Interviewer: The target is a GlcG/HbpS family heme-binding protein from Pseudomonas.

Target sequence: MILTQSCLTLDLARHCLNATLQKASELNVRVSIAIVDVGGNLIHMAHMDGAPLQSRDIALNKALTAVGFGISTSQWQSRLERCSTAVQRGLPAQPTIALFGGGEPFRLTSQVIGAIGVSGASEAIDCECALAAIARATELLDLEQ

Starting binder sequence: KKQDVKPDEYVVEEMEPKPGVRTRVYFPKSVPRRLRRPIKRFLRREYRRFGQGGLDFAVRFVRRLFAQ

A model of the two together, with the target as the first chain:
């Protein structure tokens, strides 16, 4: 059976990561950034000078969570409220899972082609930084009619 | 969902159907080698004309030609 798997390229990831770095500088914060492909493989990363050490792993976990579930990690606060107590306690305890904002999937139409994770500031600011990458990806992919 | 692949049972080839997107194509070794390039060309063409939906359709079409 022929199979296909589509992912964002490193070149696109570089443009997207730069957009996140620019947003973080504009907001005067220091963050860690991770971009993964659809298989969860790290393809690009940055750790800004002065970002917290733990933000490296948290940013990666946000990216893995976003690509794995295919939704923004900011959606998990409300999603967990609808889950059983066992899931509410168990899912956040799993390795590589981060169920709070700052993880965003890259999409081409409805298909997830990778994800970004940002950590090191407040949850809201981490989200803003991640969404700058999503906006950049959308801009660059839409120009390629 | 996506099926895990065993490296010894597939040949993996890549294409870039659109700037910013890379696509890996996993050919079962049962697919004749001479058909890999024409199949990739067809998949790429359908992607460029119709986007990811075109690629998904083209993959299903090719699968039917090889009896699944």
């Amino acid at each position: 059976m022929i199979l296909t798997q589509s992912c964002l390229t490193l070149d696109l990831a570089r443009h997207c990561l730069n957009a996140t770095l620019q947003k973080a500088s504009e907001l005067n914060v220091r963050v860690s950034i991770a971009i993964v492909d659809v298989g969860g493989n790290l393809i690009h990363m940055a750790h800004m000078d002065g970002a917290p050490l733990q933000s490296r792993d948290i940013a990666l976990n946000k990216a893995l969570t976003a690509v794995g579930f295919g939704i923004s990690t900011s959606q998990w606060q409300s999603r967990l409220e609808r889950c059983s107590t066992a899931v509410q306690r168990g899912l956040p305890a799993q390795p590589t899972i981060a169920l709070f904002g700052g993880g965003e999937p890259f999409r081409l139409t409805s298909q997830v082609i990778g994800a970004i994770g940002v950590s090191g500031a407040s949850e809201a600011i981490d989200c803003e930084c991640a969404l700058a990458a999503i906006a950049r990806a959308t801009e660059l992919l839409d120009l390629e009619q | 969902k996506k099926q895990d692949v065993k490296p010894d049972e597939y040949v993996v080839e890549e294409m870039e159907p659109k700037p910013g997107v890379r696509t890996r194509v996993y050919f079962p070794k049962s697919v004749p080698r001479r058909l890999r390039r024409p199949i990739k060309r067809f998949l790429r063409r359908e992607y460029r004309r119709f986007g990811q939906g075109g690629l998904d359709f083209a993959v299903r079409f090719v699968r039917r030609l090889f009896a699944q």

Designer: None of these binders has been made or tested, so all structures and binding effects are predictions.

Interviewer: True or false: K to V at binder position 2 strengthens binding.

Designer: K2, in a loop, has no lasting contact with the target. True, predicted binding improves, and this variant becomes the incumbent. V2 rests against target Q5, probably because a short, branched side chain settles there more readily than a flexible lysine.

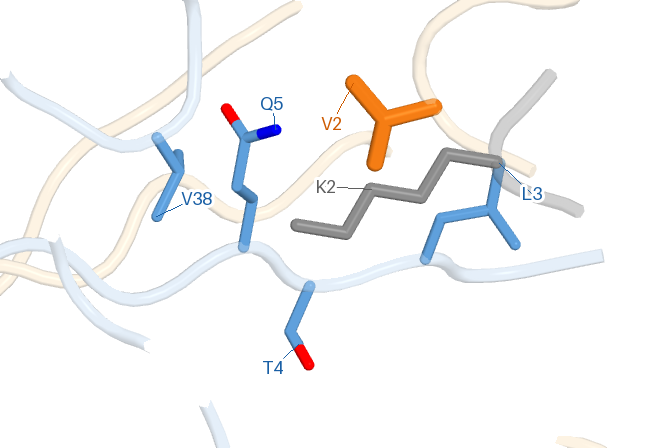
K to V at position 2 beside target L3, T4 and Q5, with the old side chain gray, the new one orange and target residues blue. In every panel, a dashed line is a polar contact in that particular model; the text counts only contacts that most of the models share.

Interviewer: Could Y to I at position 10 cost the binder some of its grip?

Designer: Y10, on the first strand, hydrogen-bonds to the backbone of target M1. Yes, the modelled grip loosens, so tyrosine stays. I10 makes no steady contact, and binder V2 loses its hold on target Q5. Isoleucine probably lacks the reach for this site, and it has no hydroxyl to offer.

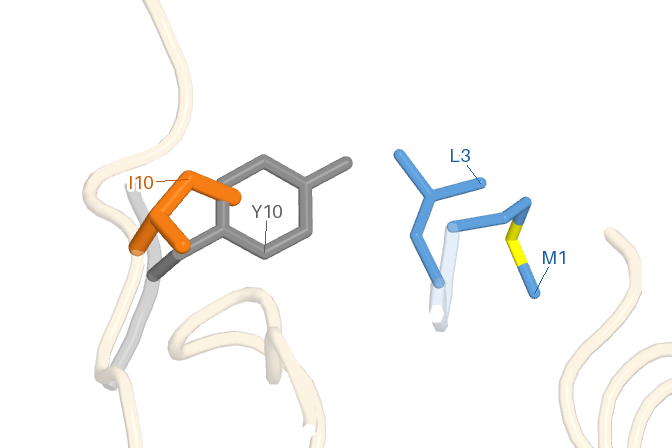
Y to I at position 10, with target M1 and L3.

Interviewer: Does R to N at position 22 gain or lose affinity against the incumbent?

Designer: R22, on the second strand, pairs its backbone with target C7, touches C7 and T9, and forms a salt bridge with target D37. Predicted affinity is conserved, and the incumbent stands. N22 retains only the backbone bond, while binder V2 picks up target L3. That suggests the strand pairing matters more here than the charge.

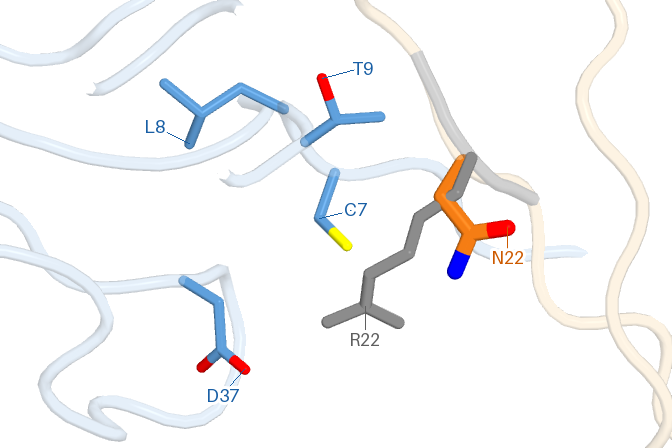
R to N at position 22, with target C7, T9 and D37.

Interviewer: How does Y to I at position 26 affect the bound state?

Designer: Y26, on the second strand, lies against target L3 and shares a backbone hydrogen bond with it. The computed bound state is destabilised, so the mutation is dropped. I26 keeps those contacts, while binder R24 gains a hydrogen bond to target Q5 and binder Y10 loses its bond to target M1. A flat ring may cover the leucine better, though the contacts don't settle that.

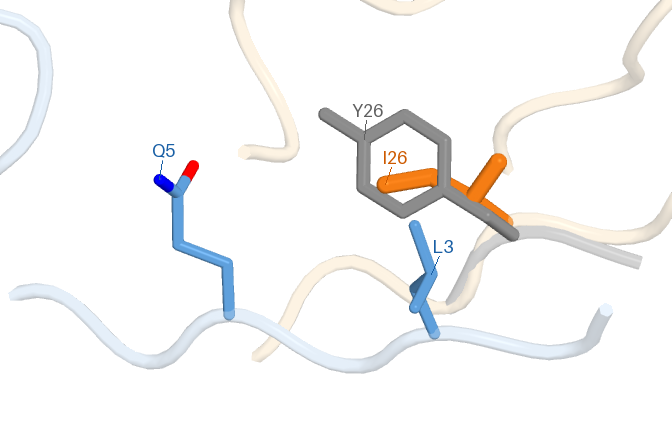
Y to I at position 26, with target L3 and Q5.

Interviewer: True or false: V to I at position 21, with R to N at position 63, strengthens binding.

Designer: V21, on the second strand, touches target L108. R63, on the second helix, touches target M1 and hydrogen-bonds to the backbone of target I2. True, binding is predicted to improve, and both mutations carry forward. The old contacts persist, I21 adds target L141 and N63 adds packing against target I2, although binder Y10 loses its bond to M1. Fuller hydrophobic contact may explain the gain, but neither mutation can be credited alone.

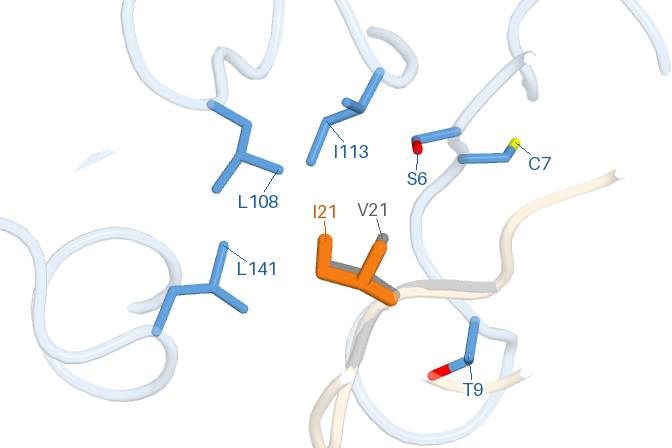
V to I at position 21, with target L108, I113 and L141.

Interviewer: Could Y to F at position 26, with F to W at position 66, loosen the grip?

Designer: Y26 pairs with target L3, while F66, on the second helix, has no stable contact. No, the expected grip stays as before, and neither is kept. F26 preserves the L3 contacts, W66 remains unengaged, and binder K18 now meets target E144. The hydroxyl at position 26 appears dispensable.

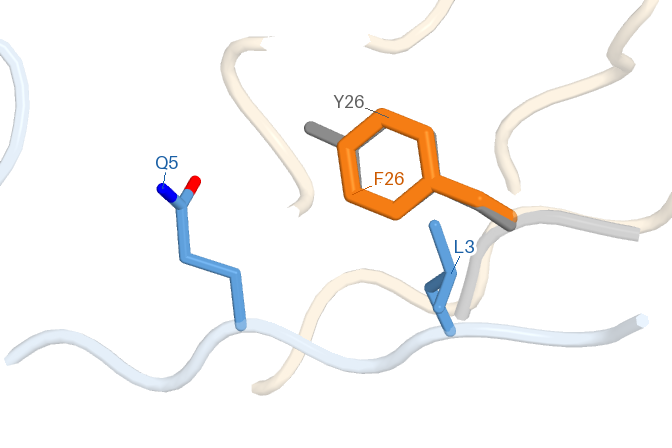
Y to F at position 26, with target L3 and Q5.

Interviewer: Explain whether I to W at position 21 gains or loses affinity.

Designer: I21 nestles against target L108 and L141. The variant loses a great deal of predicted affinity, so isoleucine stays. No reliable bound arrangement emerges, leaving no contacts to read. Tryptophan is probably too bulky for a space that accepts valine and isoleucine.

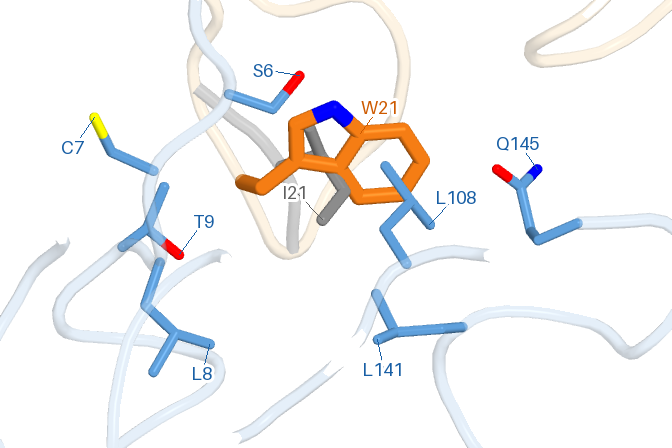
I to W at position 21, with target L108 and L141.

Interviewer: What do Y to F at position 26 and S to R at position 30 do to the bound state?

Designer: Y26 sits on target L3, and S30, in a loop, has no regular partner. The modelled bound state is about as stable, so the incumbent remains. F26 holds L3, and R30 only grazes target M1. Binder K18 gains target E144, while binder V25 loses target T4. Again, an aromatic ring seems sufficient at position 26.

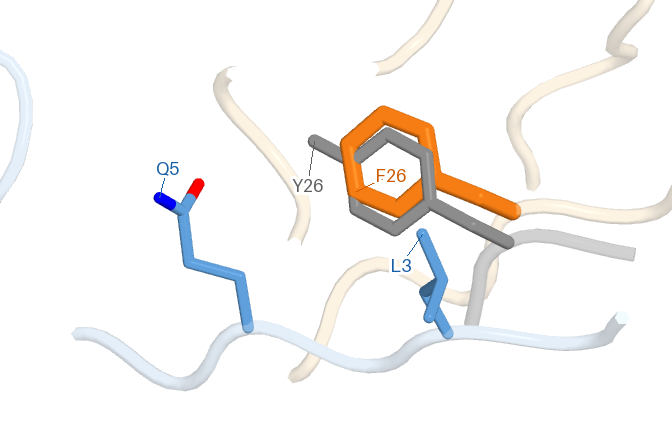
Y to F at position 26, beside target L3 and Q5.

Interviewer: True or false: I to Q at position 21, with F to M at position 66, strengthens binding.

Designer: I21 contacts target L108 and L141, while F66 holds nothing steadily. False; predicted binding gets far weaker, and both are discarded. The binder cannot be placed with confidence. I suspect the polar glutamine suits those leucines poorly, but the methionine's effect isn't separated out.

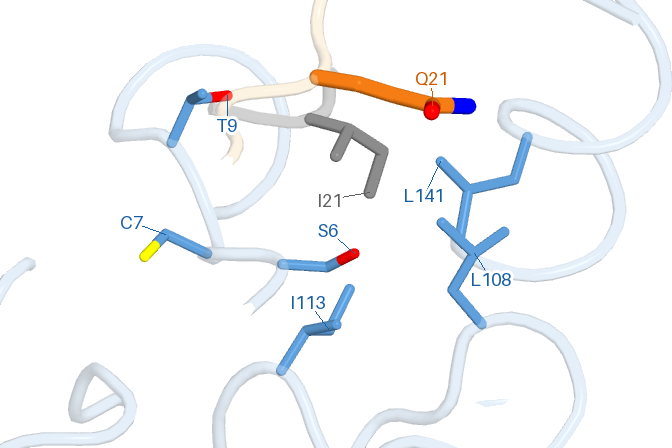
I to Q at position 21, with target L108, I113 and L141.

Interviewer: Could T to V at position 23 cost some grip?

Designer: T23, on the second strand, touches target T4 and hydrogen-bonds to target S6. No, the computed grip holds level, and threonine stays. V23 packs against both, binder Q52 takes up a hydrogen bond to S6, and binder L55 and V59 meet T4. These contacts may offset the missing hydroxyl.

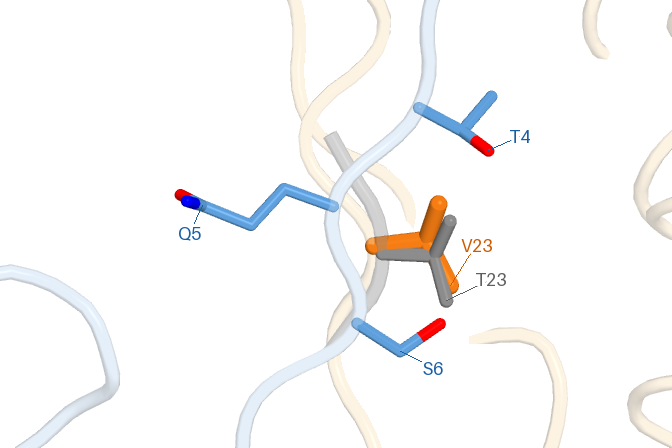
T to V at position 23, with target T4, Q5 and S6.

Interviewer: Does V to I at position 2 raise or lower affinity?

Designer: Binder V2 leans on target Q5. Expected affinity is conserved, so valine remains. The isoleucine reaches target L3 as well as Q5, but the added contact apparently contributes little.

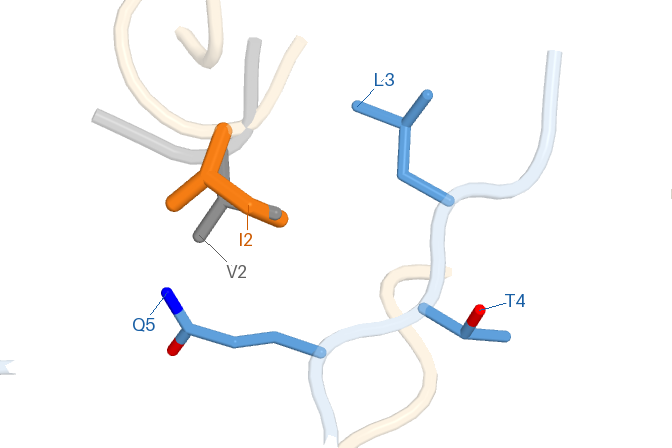
V to I at position 2, with target L3, T4 and Q5.

Interviewer: How would you characterise the impact of K to S at position 1 with F to L at position 66?

Designer: K1, at the binder's tip, only brushes target L3, and F66 has no settled contact. The predicted bound state is stabilised, and both mutations join the incumbent. S1 still skims L3, and L66 lightly touches target I2. Such faint contacts explain neither the gain nor which mutation supplies it.

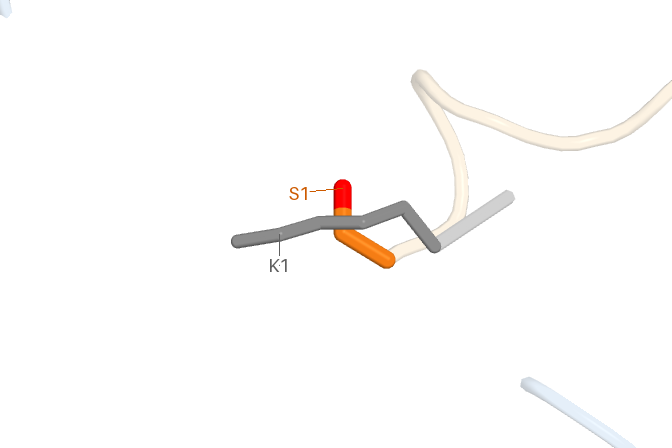
K to S at position 1, with no target residue near enough to draw.

Interviewer: True or false: T to V at position 23 strengthens binding in this new incumbent.

Designer: T23 still touches target T4 and bonds to target S6. False; modelled binding is essentially unchanged, and threonine is retained. V23 contacts both, and binder Q52 again bonds to S6. Valine's similar branched shape probably lets it stand in.

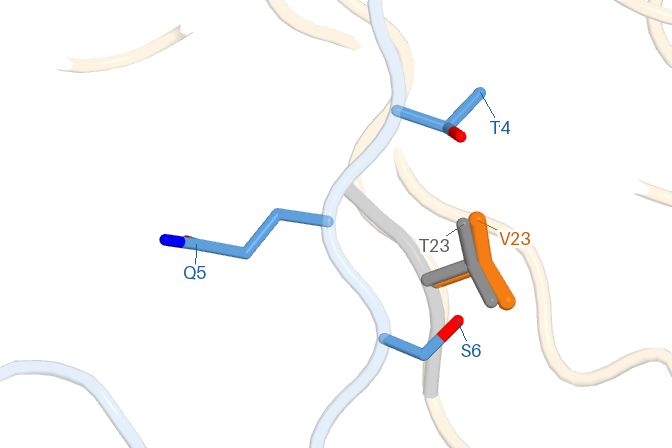
T to V at position 23, beside target T4, Q5 and S6.

Interviewer: Could G to I at position 20, with F to W at position 27, weaken the grip?

Designer: G20, in a loop, shares a backbone hydrogen bond with target T9. F27, on the second strand, covers target I2. Yes, the predicted grip loosens, and neither is kept. Both positions retain their partners, and I20 adds target L12, L140, L141 and E144. Other contacts appear too, but binder K18 and Q52 lose hydrogen bonds to target L141 and Q111 respectively, and binder V25 leaves target T4. The added bulk at either position may shift the fit, so a broader interface need not be a better one.

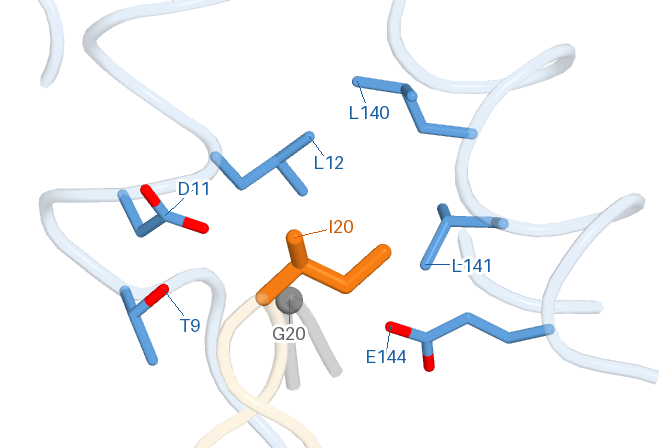
G to I at position 20, with target T9, L12, L140, L141 and E144.

Interviewer: Explain whether Y to L at position 10, with L to V at position 43, gains or loses affinity.

Designer: Y10 now only grazes target M1 and L3, and L43, on the first helix, brushes target I2 and T4. The variant loses computed affinity and is set aside. Neither replacement keeps a steady contact, although binder Y26 gains a hydrogen bond to target Q5 and binder Y47 meets target L108. The smaller side chains may leave gaps, consistent with the earlier loss at position 10.

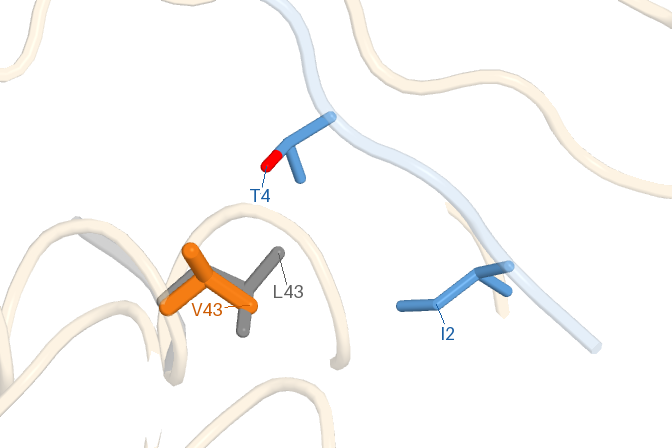
L to V at position 43, with target I2 and T4.

Interviewer: How does R to Y at position 24 affect the bound state?

Designer: R24, on the second strand, pairs its backbone with target Q5. Predicted stability is essentially unaltered, so arginine stays. Y24 keeps that bond and adds contact with target C7. As at position 22, the backbone seems to do most of the work.

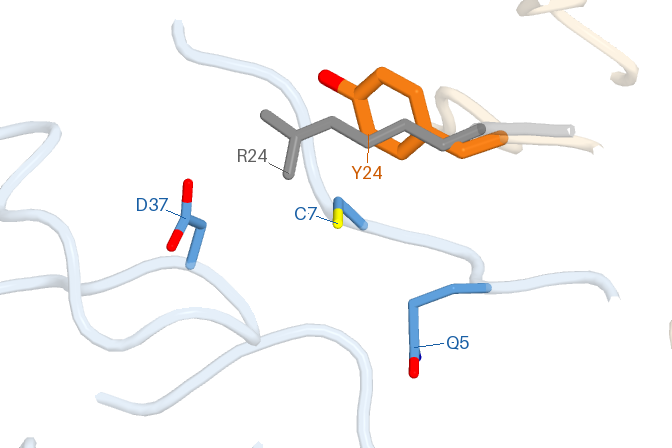
R to Y at position 24, with target Q5, C7 and D37.

Interviewer: True or false: K to I at position 18, with Q to K at position 52, strengthens binding.

Designer: K18, in a loop, touches target L141 and hydrogen-bonds to its backbone. Q52, on the second helix, hydrogen-bonds to target Q111. True, predicted binding improves, and both are adopted. I18 merely skims target L108, and K52 lies against Q111 without the bond. Binder I21 gains target I113, R22 forms a salt bridge with target D37, and Y47 meets target S6, while binder T23 loses target T4. The benefit may come from the interface resettling, and it can't be assigned to either mutation.

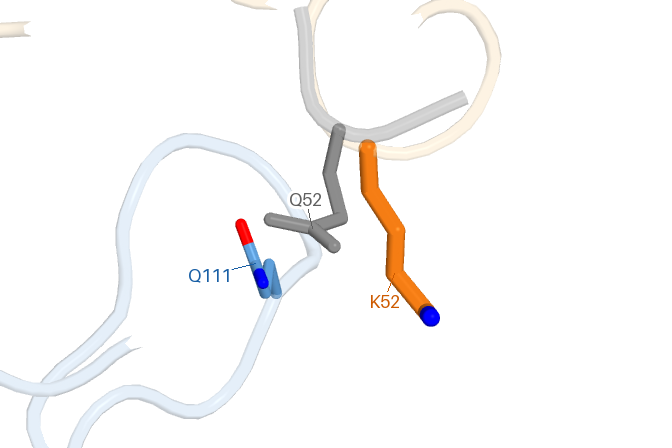
Q to K at position 52 beside target Q111, with the old binder laid onto the new pose.

Interviewer: Which design comes out best overall?

Designer: That last variant, which is predicted to bind far better than the start. It carries S1, V2, I18, I21, K52, N63 and L66.

Final binder sequence: SVQDVKPDEYVVEEMEPIPGIRTRVYFPKSVPRRLRRPIKRFLRREYRRFGKGGLDFAVRFVNRLLAQ

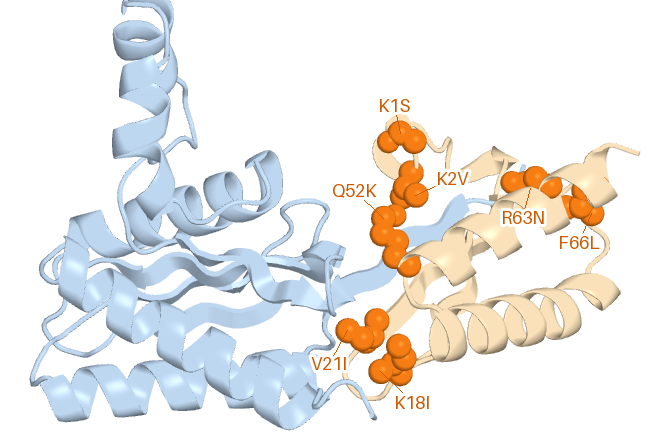
The whole final complex, with the target pale blue, the binder pale orange and side chains that differ from the start as orange spheres.

Interviewer: What does this target want from a binder?

Designer: The predictions favor a strand running along the target's N-terminal segment, with binder positions 20, 22, 24 and 26 bonding through their backbones to target T9, C7, Q5 and L3. Side chains at 22, 23 and 24 have some latitude. Position 21 does best with a medium, branched hydrophobic residue facing target L108, I113 and L141, and position 26 with an aromatic ring over target L3.

Around that strand, they favor valine or isoleucine at position 2 against target Q5, and tyrosine at 10. Binder F27, P28, V62 and N63 surround target I2, while binder Y47 and K52 meet target Q111. The evidence for I21 with N63, S1 with L66, and I18 with K52 comes in pairs.

They argue against tryptophan at 21 and isoleucine at 10 or 26. The combinations to avoid are glutamine at 21 with methionine at 66, added bulk at 20 and 27, and smaller side chains at 10 and 43.